The target is the epsilon subunit of F0F1 ATP synthase from Pseudomonadota, part of the enzyme that makes ATP. The site lies mainly along a helical stretch near its C-terminus, where exposed leucines and isoleucines sit among charged residues.

Target sequence: MKSFALHLHDSHGAKHFDDVVQFIAGDGSGSFGVLAGHAHMVAVLRYGLARFVDAAGRWRYLAMPGGVLSVTDKRLTLATVRYFLGEERVGIVRQLEDEMARADSDIHTSRATLSEIEHALVRRLGELSGRVRQGVGE

Starting binder, a 67-residue minibinder with three helices: SSEADKKEAIKLIKKSAAVAQQAINAIDDGASMEKIDKLLRKHNRLKMKLLKVEDPEMYERFMALIN

In silico complex, binder last:
């Protein structure tokens, strides 16, 4: 059984979790998972919801406007402008929406547009994975 | 400086959106995984530049952590 450390960074600080066994970006309809493993990669996380689970089976949810993920053998590092973390998805999504609603600027509008397109991109990537997974039968 | 940073951020956001749309179009057109991956890497580089503009201290911490 393999686990990794998760390091979350935003403009307000950092948070670390040990013994994470799976990190999933997305809300489950178009997600991809990261397991403790072998490849070093850098990936773009989509706007919206991510979740992860530790070795004790505890799920946590992460809401963010997007981010960059670096994966190594023992560590996932996420950098984002802002995230909200909690054990219940509804509350953190509401916090993100409230934060975005307070910003009234050209940057906020442009970021919202980017987030919509990024969400569509992640959905398309998930459909590619799902098409392979859904080969024969239902 | 702050106004210049805001203008650069908007430019990077718009460029990031354009590249993300190109990746969507490539997926929809049945392009190779190599082409799709190149577009995703380009989008990722733009998101990193945006992070550097929006939060240079976070950018430096992130780069130190992945190196």

At the start, the binder's first helix runs along the target from I107 to L128. Its second helix adds contacts with target L121 and L125, and its third reaches target H9, V68 and S70. Binder D28, K47 and E54 form salt bridges with target R124, E118 and R111, respectively. Every replacement below is made in the binder, on the best design so far. All structures and binding effects are computed estimates that only experiments could confirm.

## Design 1: Q21V and D28G

What happens when Q21V and D28G remove two polar side chains from helix 1?

Result: Predicted binding is weaker than for the starting design. Binder Q21 only grazes target I117, but D28 pairs with target R124. Glycine cannot form that salt bridge and tends to loosen helices, a plausible cause, though the variant has no reliable pose to show it.

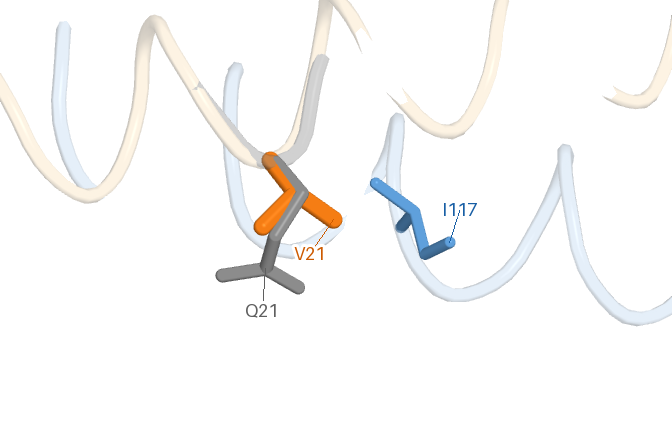
Q21V beside target I117, with the old side chain gray, the new one orange and the target residue blue. Dashes in these pictures mark polar contacts in a single prediction; a bond that most other predictions lack is treated as absent in the text.

## Design 2: L51F

Does L51F, an aromatic replacement in helix 2, make a difference?

Result: It is predicted to be harmless, with no clear gain, and is not kept. Binder L51 has no steady target partner, whereas phenylalanine reaches target V68 and A79, and binder K47 now meets target V44. Extra contacts alone do not ensure a better design.

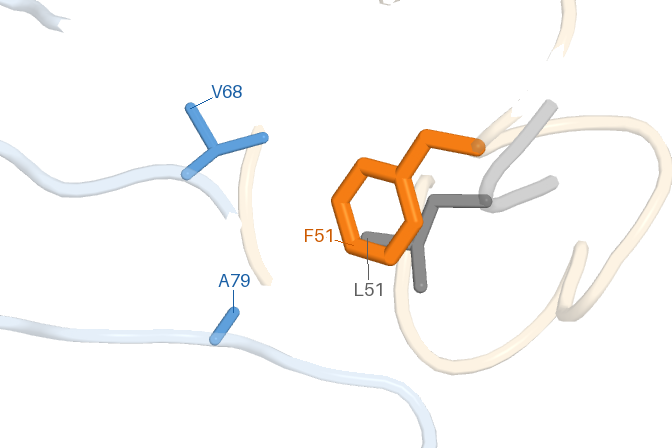
L51F with target V68 and A79.

## Design 3: H43I and D55N

How does the binder fare with H43I in helix 2 and D55N in the following loop?

Result: This design scores below the starting one. Binder H43 rests against target E118 and hydrogen-bonds to it, while D55 makes no lasting contact. Isoleucine cannot supply that bond, but with two replacements and an uncertain pose, the cause stays open.

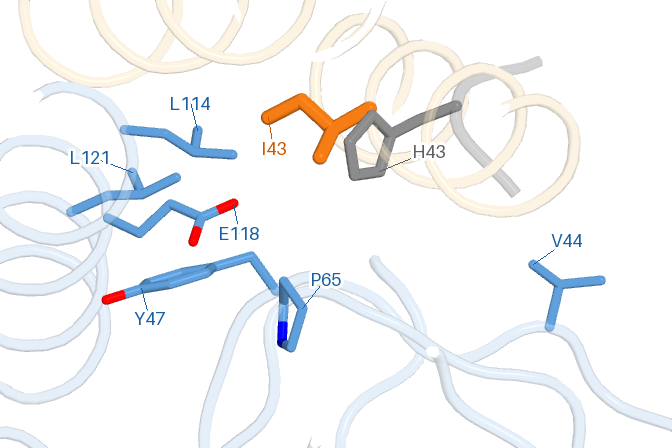
H43I near target L114, E118 and L121.

## Design 4: H43L and I66F

What follows from pairing H43L with I66F in helix 3?

Result: Predicted affinity is about the same, and neither replacement is kept. Leucine gives up the hydrogen bond to target E118 and only brushes E118 and L121. Binder F66 reaches target S70, where I66 has no steady contact, and binder K6 gains target D104. Either the hydrogen bond is dispensable or these gains offset it.

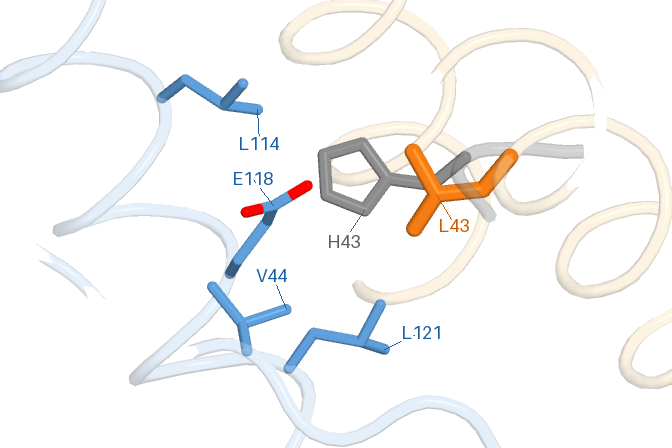
H43L among target V44, L114, E118 and L121.

## Design 5: I13E and R61A

How do I13E in helix 1 and R61A in helix 3 affect the prediction?

Result: Together they are predicted to be harmful. Binder I13 nestles among target I107, S110, R111 and L114, while R61 hardly reaches target H9. The variant cannot be placed with confidence, but the cost of burying a charged glutamate between hydrophobic side chains is the likelier explanation.

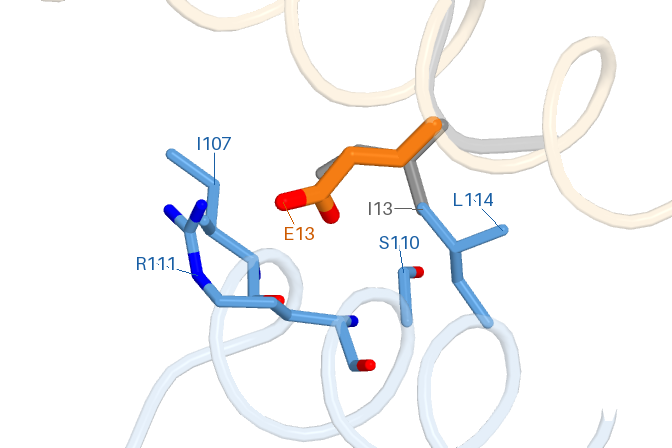
I13E, laid onto the earlier design's pose, with target I107, S110, R111 and L114.

## Design 6: D28E and H43M

What if D28E lengthens an acidic side chain while H43M introduces a flexible, nonpolar one?

Result: Predicted affinity is lower. The original residues make polar links, binder D28 to target R124 and binder H43 to target E118. Glutamate keeps the charge but changes its reach, and methionine is a poor hydrogen-bond partner. Both links may suffer, although no dependable pose confirms this.

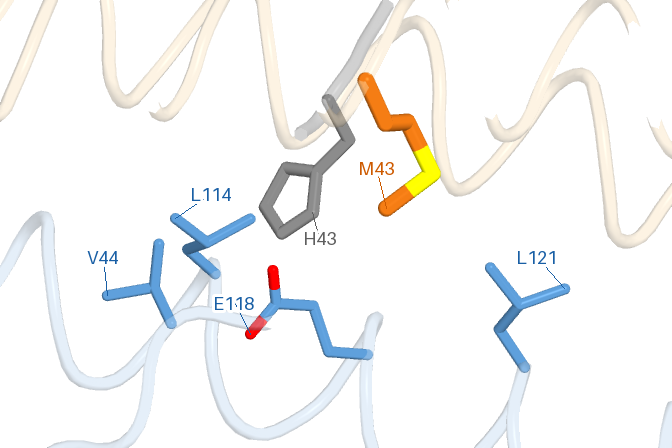
H43M alongside target V44, L114, E118 and L121.

## Design 7: A20V, H43R and M58F

Where does a design with A20V, H43R and M58F, one in each helix, stand?

Result: It scores below the starting design. Binder A20 lightly touches target I117 and L121, binder H43 bonds to target E118, and binder M58 has no regular partner. Each new residue is larger, so crowding is possible, but the pose is too uncertain to tell.

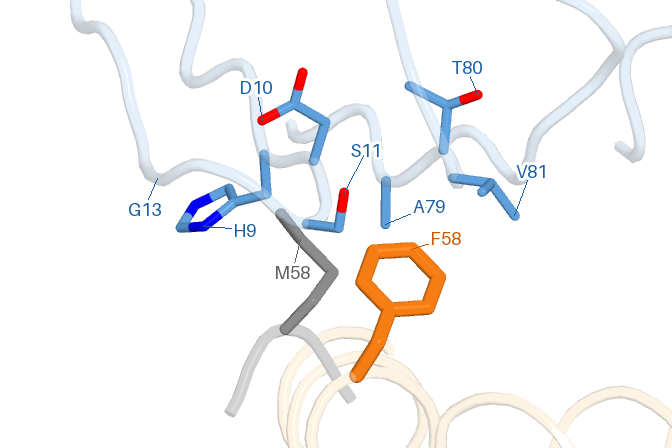
M58F with target residues including H9, A79 and V81.

## Design 8: L40A

What does L40A, a shorter side chain in helix 2, do on its own?

Result: Predicted binding is weaker. Binder L40 lies against target L121 and L125, and the alanine variant finds no convincing pose. Because this replacement stands alone, it suggests that position 40 needs enough hydrophobic bulk to cover those leucines.

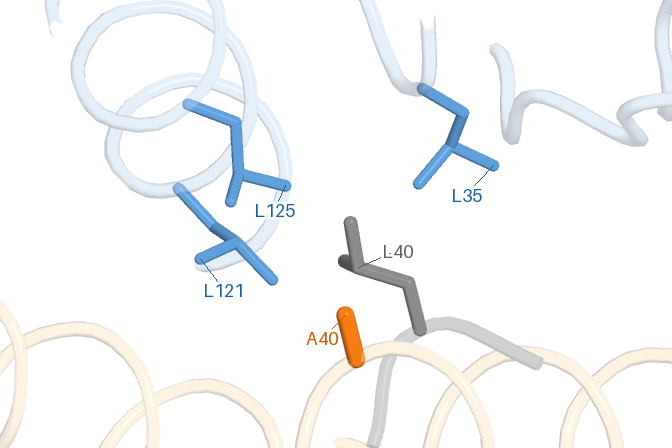
L40A with target L35, L121 and L125.

## Design 9: A20V, L51M and D55E

How do the chemically conservative replacements A20V, L51M and D55E add up?

Result: The combination is predicted to be harmful. Binder A20 just skims target I117 and L121, and binder L51 and D55 have no steady contacts. The variant's placement is unreliable, and these sparse contacts do not explain the loss.

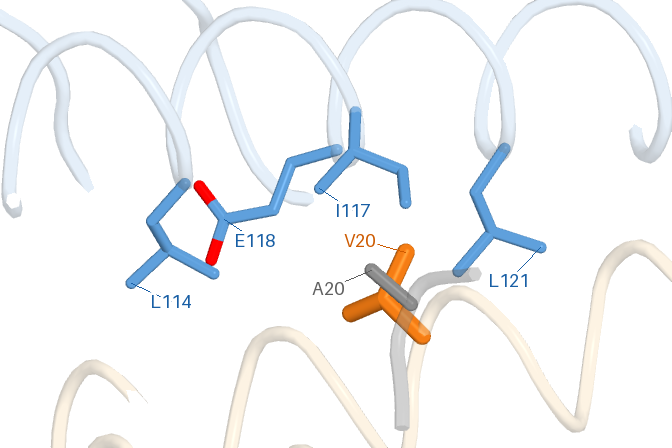
A20V amid target L114, I117, E118 and L121.

## Design 10: K47E and E54D

In helix 2, K47E reverses a charge and E54D shortens an acidic side chain. What is the effect?

Result: The design has lower predicted affinity. Binder K47 pairs with target E118, and binder E54 with target R111. Glutamate at 47 would probably repel E118, and aspartate may fall short of R111. Both are inferences, since no trustworthy pose emerges.

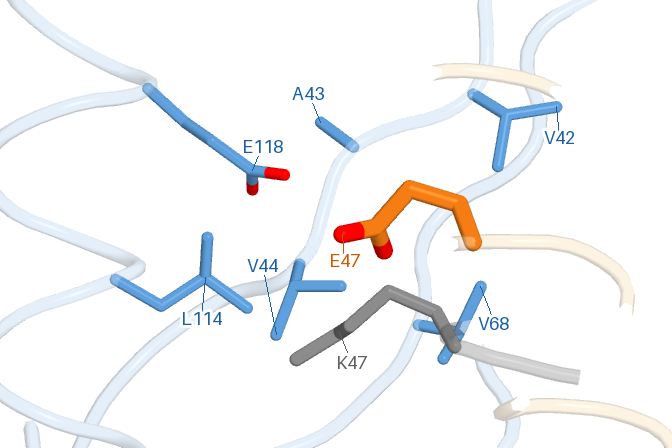
K47E near target V44, L114 and E118.

## Design 11: K7L, I13M and L40W

What comes of combining K7L and I13M in helix 1 with L40W in helix 2?

Result: Predicted binding is stronger, and this becomes the best design so far, carrying all three replacements forward. Binder K7 has no steady contact, but L7 meets a hydrophobic patch of target P65, V81 and M100. Binder W40 keeps target L121 and L125 and adds V122, while M13 retains target S110, R111 and L114 but leaves I107.

The pose also shifts. Binder E3 reaches target Y47 and M100, and A4 reaches target P65, while binder S16, I24 and F62 part from target L114, R124 and V68, respectively. Broader hydrophobic coverage may explain the gain, but no single replacement can be credited.

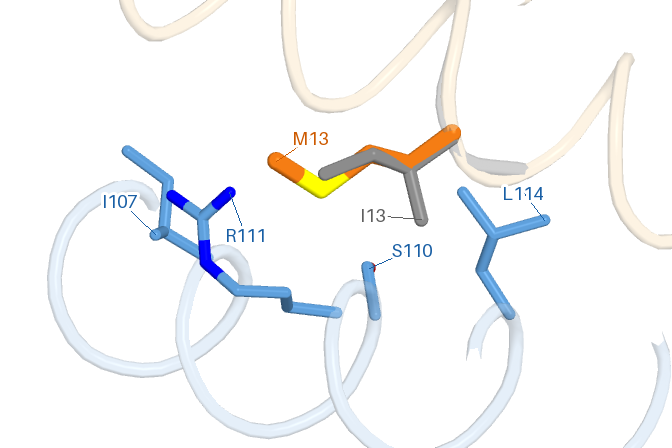
I13M, with the old binder laid onto the new pose, beside target I107, S110, R111 and L114.

## Design 12: A4E, H43L and K47R

How does that design respond to A4E in helix 1 plus H43L and K47R in helix 2?

Result: The variant scores below design 11. Binder E4 loses alanine's contact with target P65, and L43 loses the hydrogen bond to target E118. Binder R47 preserves the salt bridge to E118 and adds target V44, while S16 and I24 regain target L114 and R124. The losses seem to outweigh the gains, perhaps because a charge suits the P65 patch poorly.

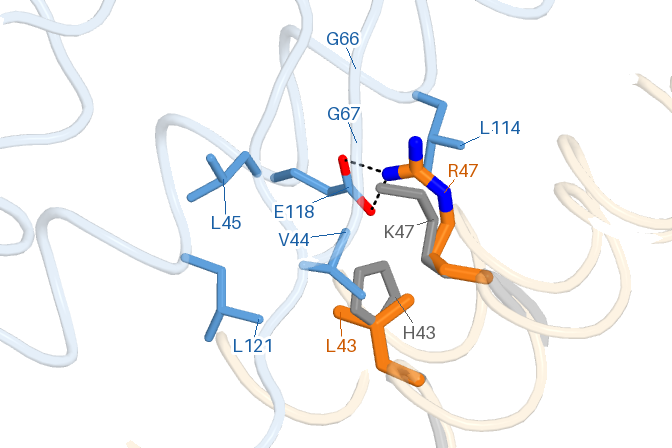
K47R and H43L, with the old binder laid onto the new pose, near target V44, L114, E118 and L121.

## Design 13: E3Y

What does E3Y, near the beginning of helix 1, do by itself?

Result: Predicted affinity is far higher, and E3Y joins the best design so far. Glutamate touches target Y47 and M100. Tyrosine instead settles among target P65, V81, R82, E99, M100 and A103, and hydrogen-bonds to E99. Its ring probably fills the space between the target's loops and helix, while its hydroxyl suits an acidic neighbor that glutamate would repel. The gain comes even though binder A4 loses target P65 and binder L7 loses target M100.

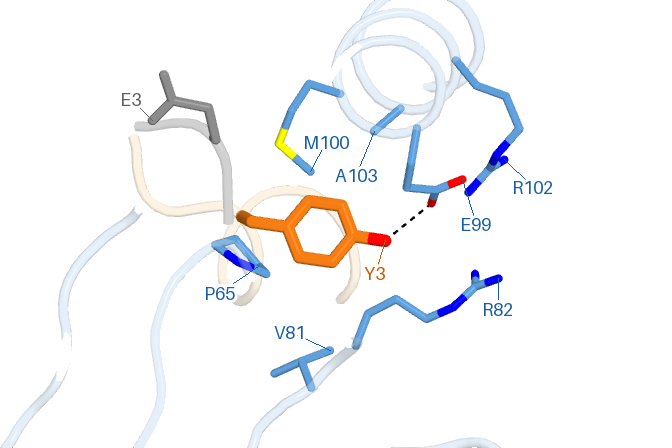
E3Y among target P65, V81, R82, E99, M100, R102 and A103.

## Design 14: S16D, I24S and E54Y

What happens with S16D and I24S in helix 1 and E54Y in helix 2?

Result: Predicted binding is far weaker than for design 13. Binder S16 only grazes target L114, but I24 covers target A120 and L121, and E54 pairs with target R111. The variant has no reliable pose. It plausibly suffers from a charge beside a leucine, less hydrophobic cover and a missing salt bridge, in unknown shares.

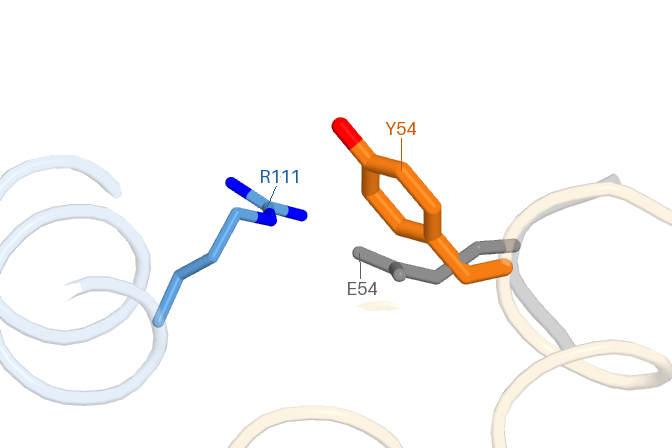
E54Y, laid onto the earlier design's pose, with target R111.

## Design 15: I24L and H43L

Do two leucines, I24L and H43L, change the picture?

Result: The design scores about level with design 13 and is not kept. Binder L24 holds target A120 and L121 and adds R124, while L43 again lacks the bond to target E118. Binder A20 gains target I117, and K47 loses its packing against target L114. These small trades appear to balance.

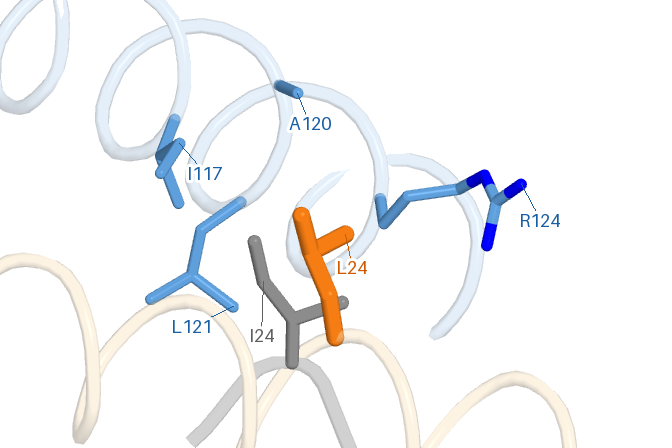
I24L with target I117, A120, L121 and R124.

## Design 16: I10V and M58K

I10V trims a side chain in helix 1, and M58K adds a charge to helix 3. How does the pair fare?

Result: The pair is predicted to be helpful, and both enter the best design so far. Binder V10 keeps isoleucine's contacts with target D106 and I107 but drops A103. Neither methionine nor lysine at binder position 58 steadily touches the target. The contacts do not explain the gain or show which replacement provides it.

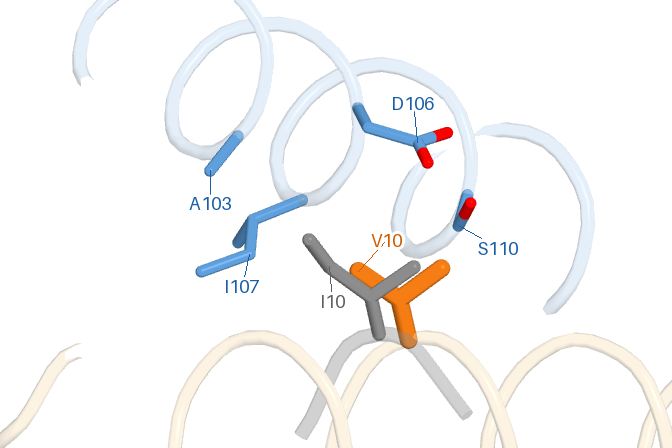
I10V beside target A103, D106, I107 and S110.

## Design 17: I27M

What is the effect of I27M, an unbranched side chain late in helix 1?

Result: Predicted affinity is essentially unchanged from design 16, so isoleucine stays. Both side chains lie against target R124 and L125, and methionine also reaches L128. Its greater flexibility may cancel the value of that extra reach.

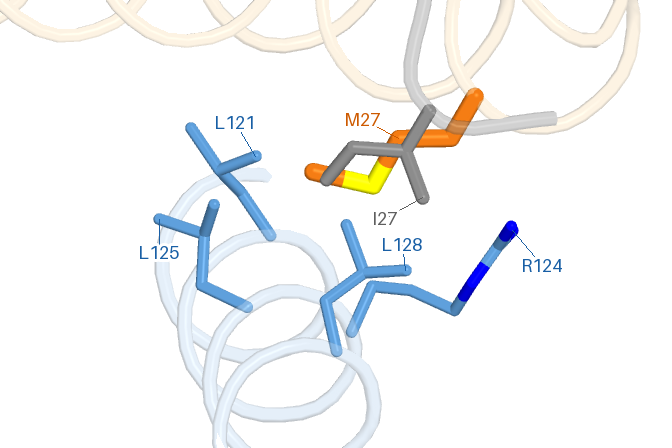
I27M with target L121, R124, L125 and L128.

## Design 18: A17I and I27L

How do the hydrophobic replacements A17I and I27L in helix 1 compare with the best design so far?

Result: With both, predicted binding is weaker. Binder A17 touches only target L114, whereas isoleucine also meets S110, T113 and I117. Binder L27 keeps target R124 but trades L125 for L128. Binder A20, Q21 and I24 all gain target I117, yet a salt bridge between binder K14 and target D106 disappears. Bulk at 17 may nudge the helix, though I27L could also contribute.

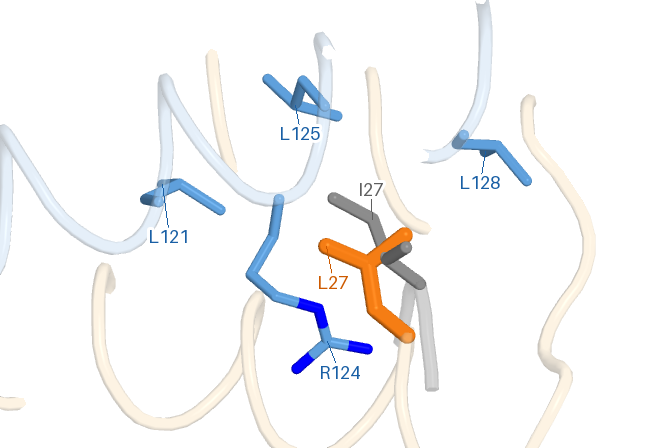
I27L near target L121, R124, L125 and L128.

## Design 19: V10L and A17F

What if V10L and A17F enlarge two side chains along helix 1?

Result: This design scores below design 16. Binder L10 touches target D106 and I107, as valine does. Binder F17 spreads beyond target L114 to T113 and I117, and its neighbors gain contacts too, but binder K14 again loses its bridge to target D106. That repeat suggests a large residue at 17 disturbs the fit, although it is never tested alone.

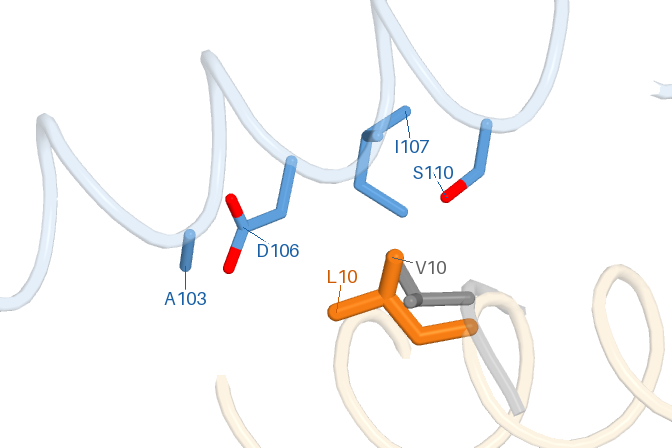
V10L with target A103, D106, I107 and S110.

## What this target wants

The best design overall is design 16, which carries E3Y, K7L, I10V, I13M, L40W and M58K. It scores far above the start, and its interface is predicted with confidence.

Final sequence: SSYADKLEAVKLMKKSAAVAQQAINAIDDGASMEKIDKLWRKHNRLKMKLLKVEDPEKYERFMALIN

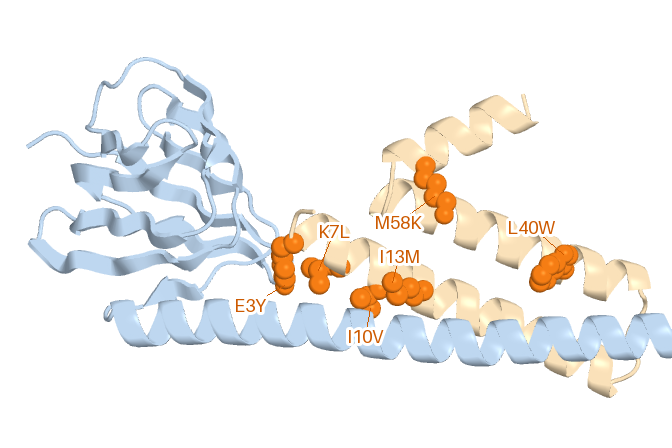
The final complex, with the target pale blue, the binder pale orange and side chains that differ from the start as orange spheres.

The predictions most clearly favor tyrosine at binder position 3, packed among target P65, V81 and M100 and bonded to E99. They also favor a hydrophobic stripe at binder positions 10, 13, 17, 23, 24 and 27, following the target helix from I107 to L125, and a bulky hydrophobic residue at 40 over target L121 and L125. Leucine at 7 and lysine at 58 are supported only as parts of combinations.

Complementary charges flank the stripe: binder K6, K14, D28, K47 and E54 pair with target D104, D106, R124, E118 and R111, respectively. Binder H43 also bonds to target E118, though leucine is tolerated there in some combinations.

The predictions disfavor alanine at 40. With less certainty, because the replacements come in groups, they also disfavor charged or polar residues at 13 and 24, large residues at 17, and disrupting the salt bridges, even in exchange for more packing.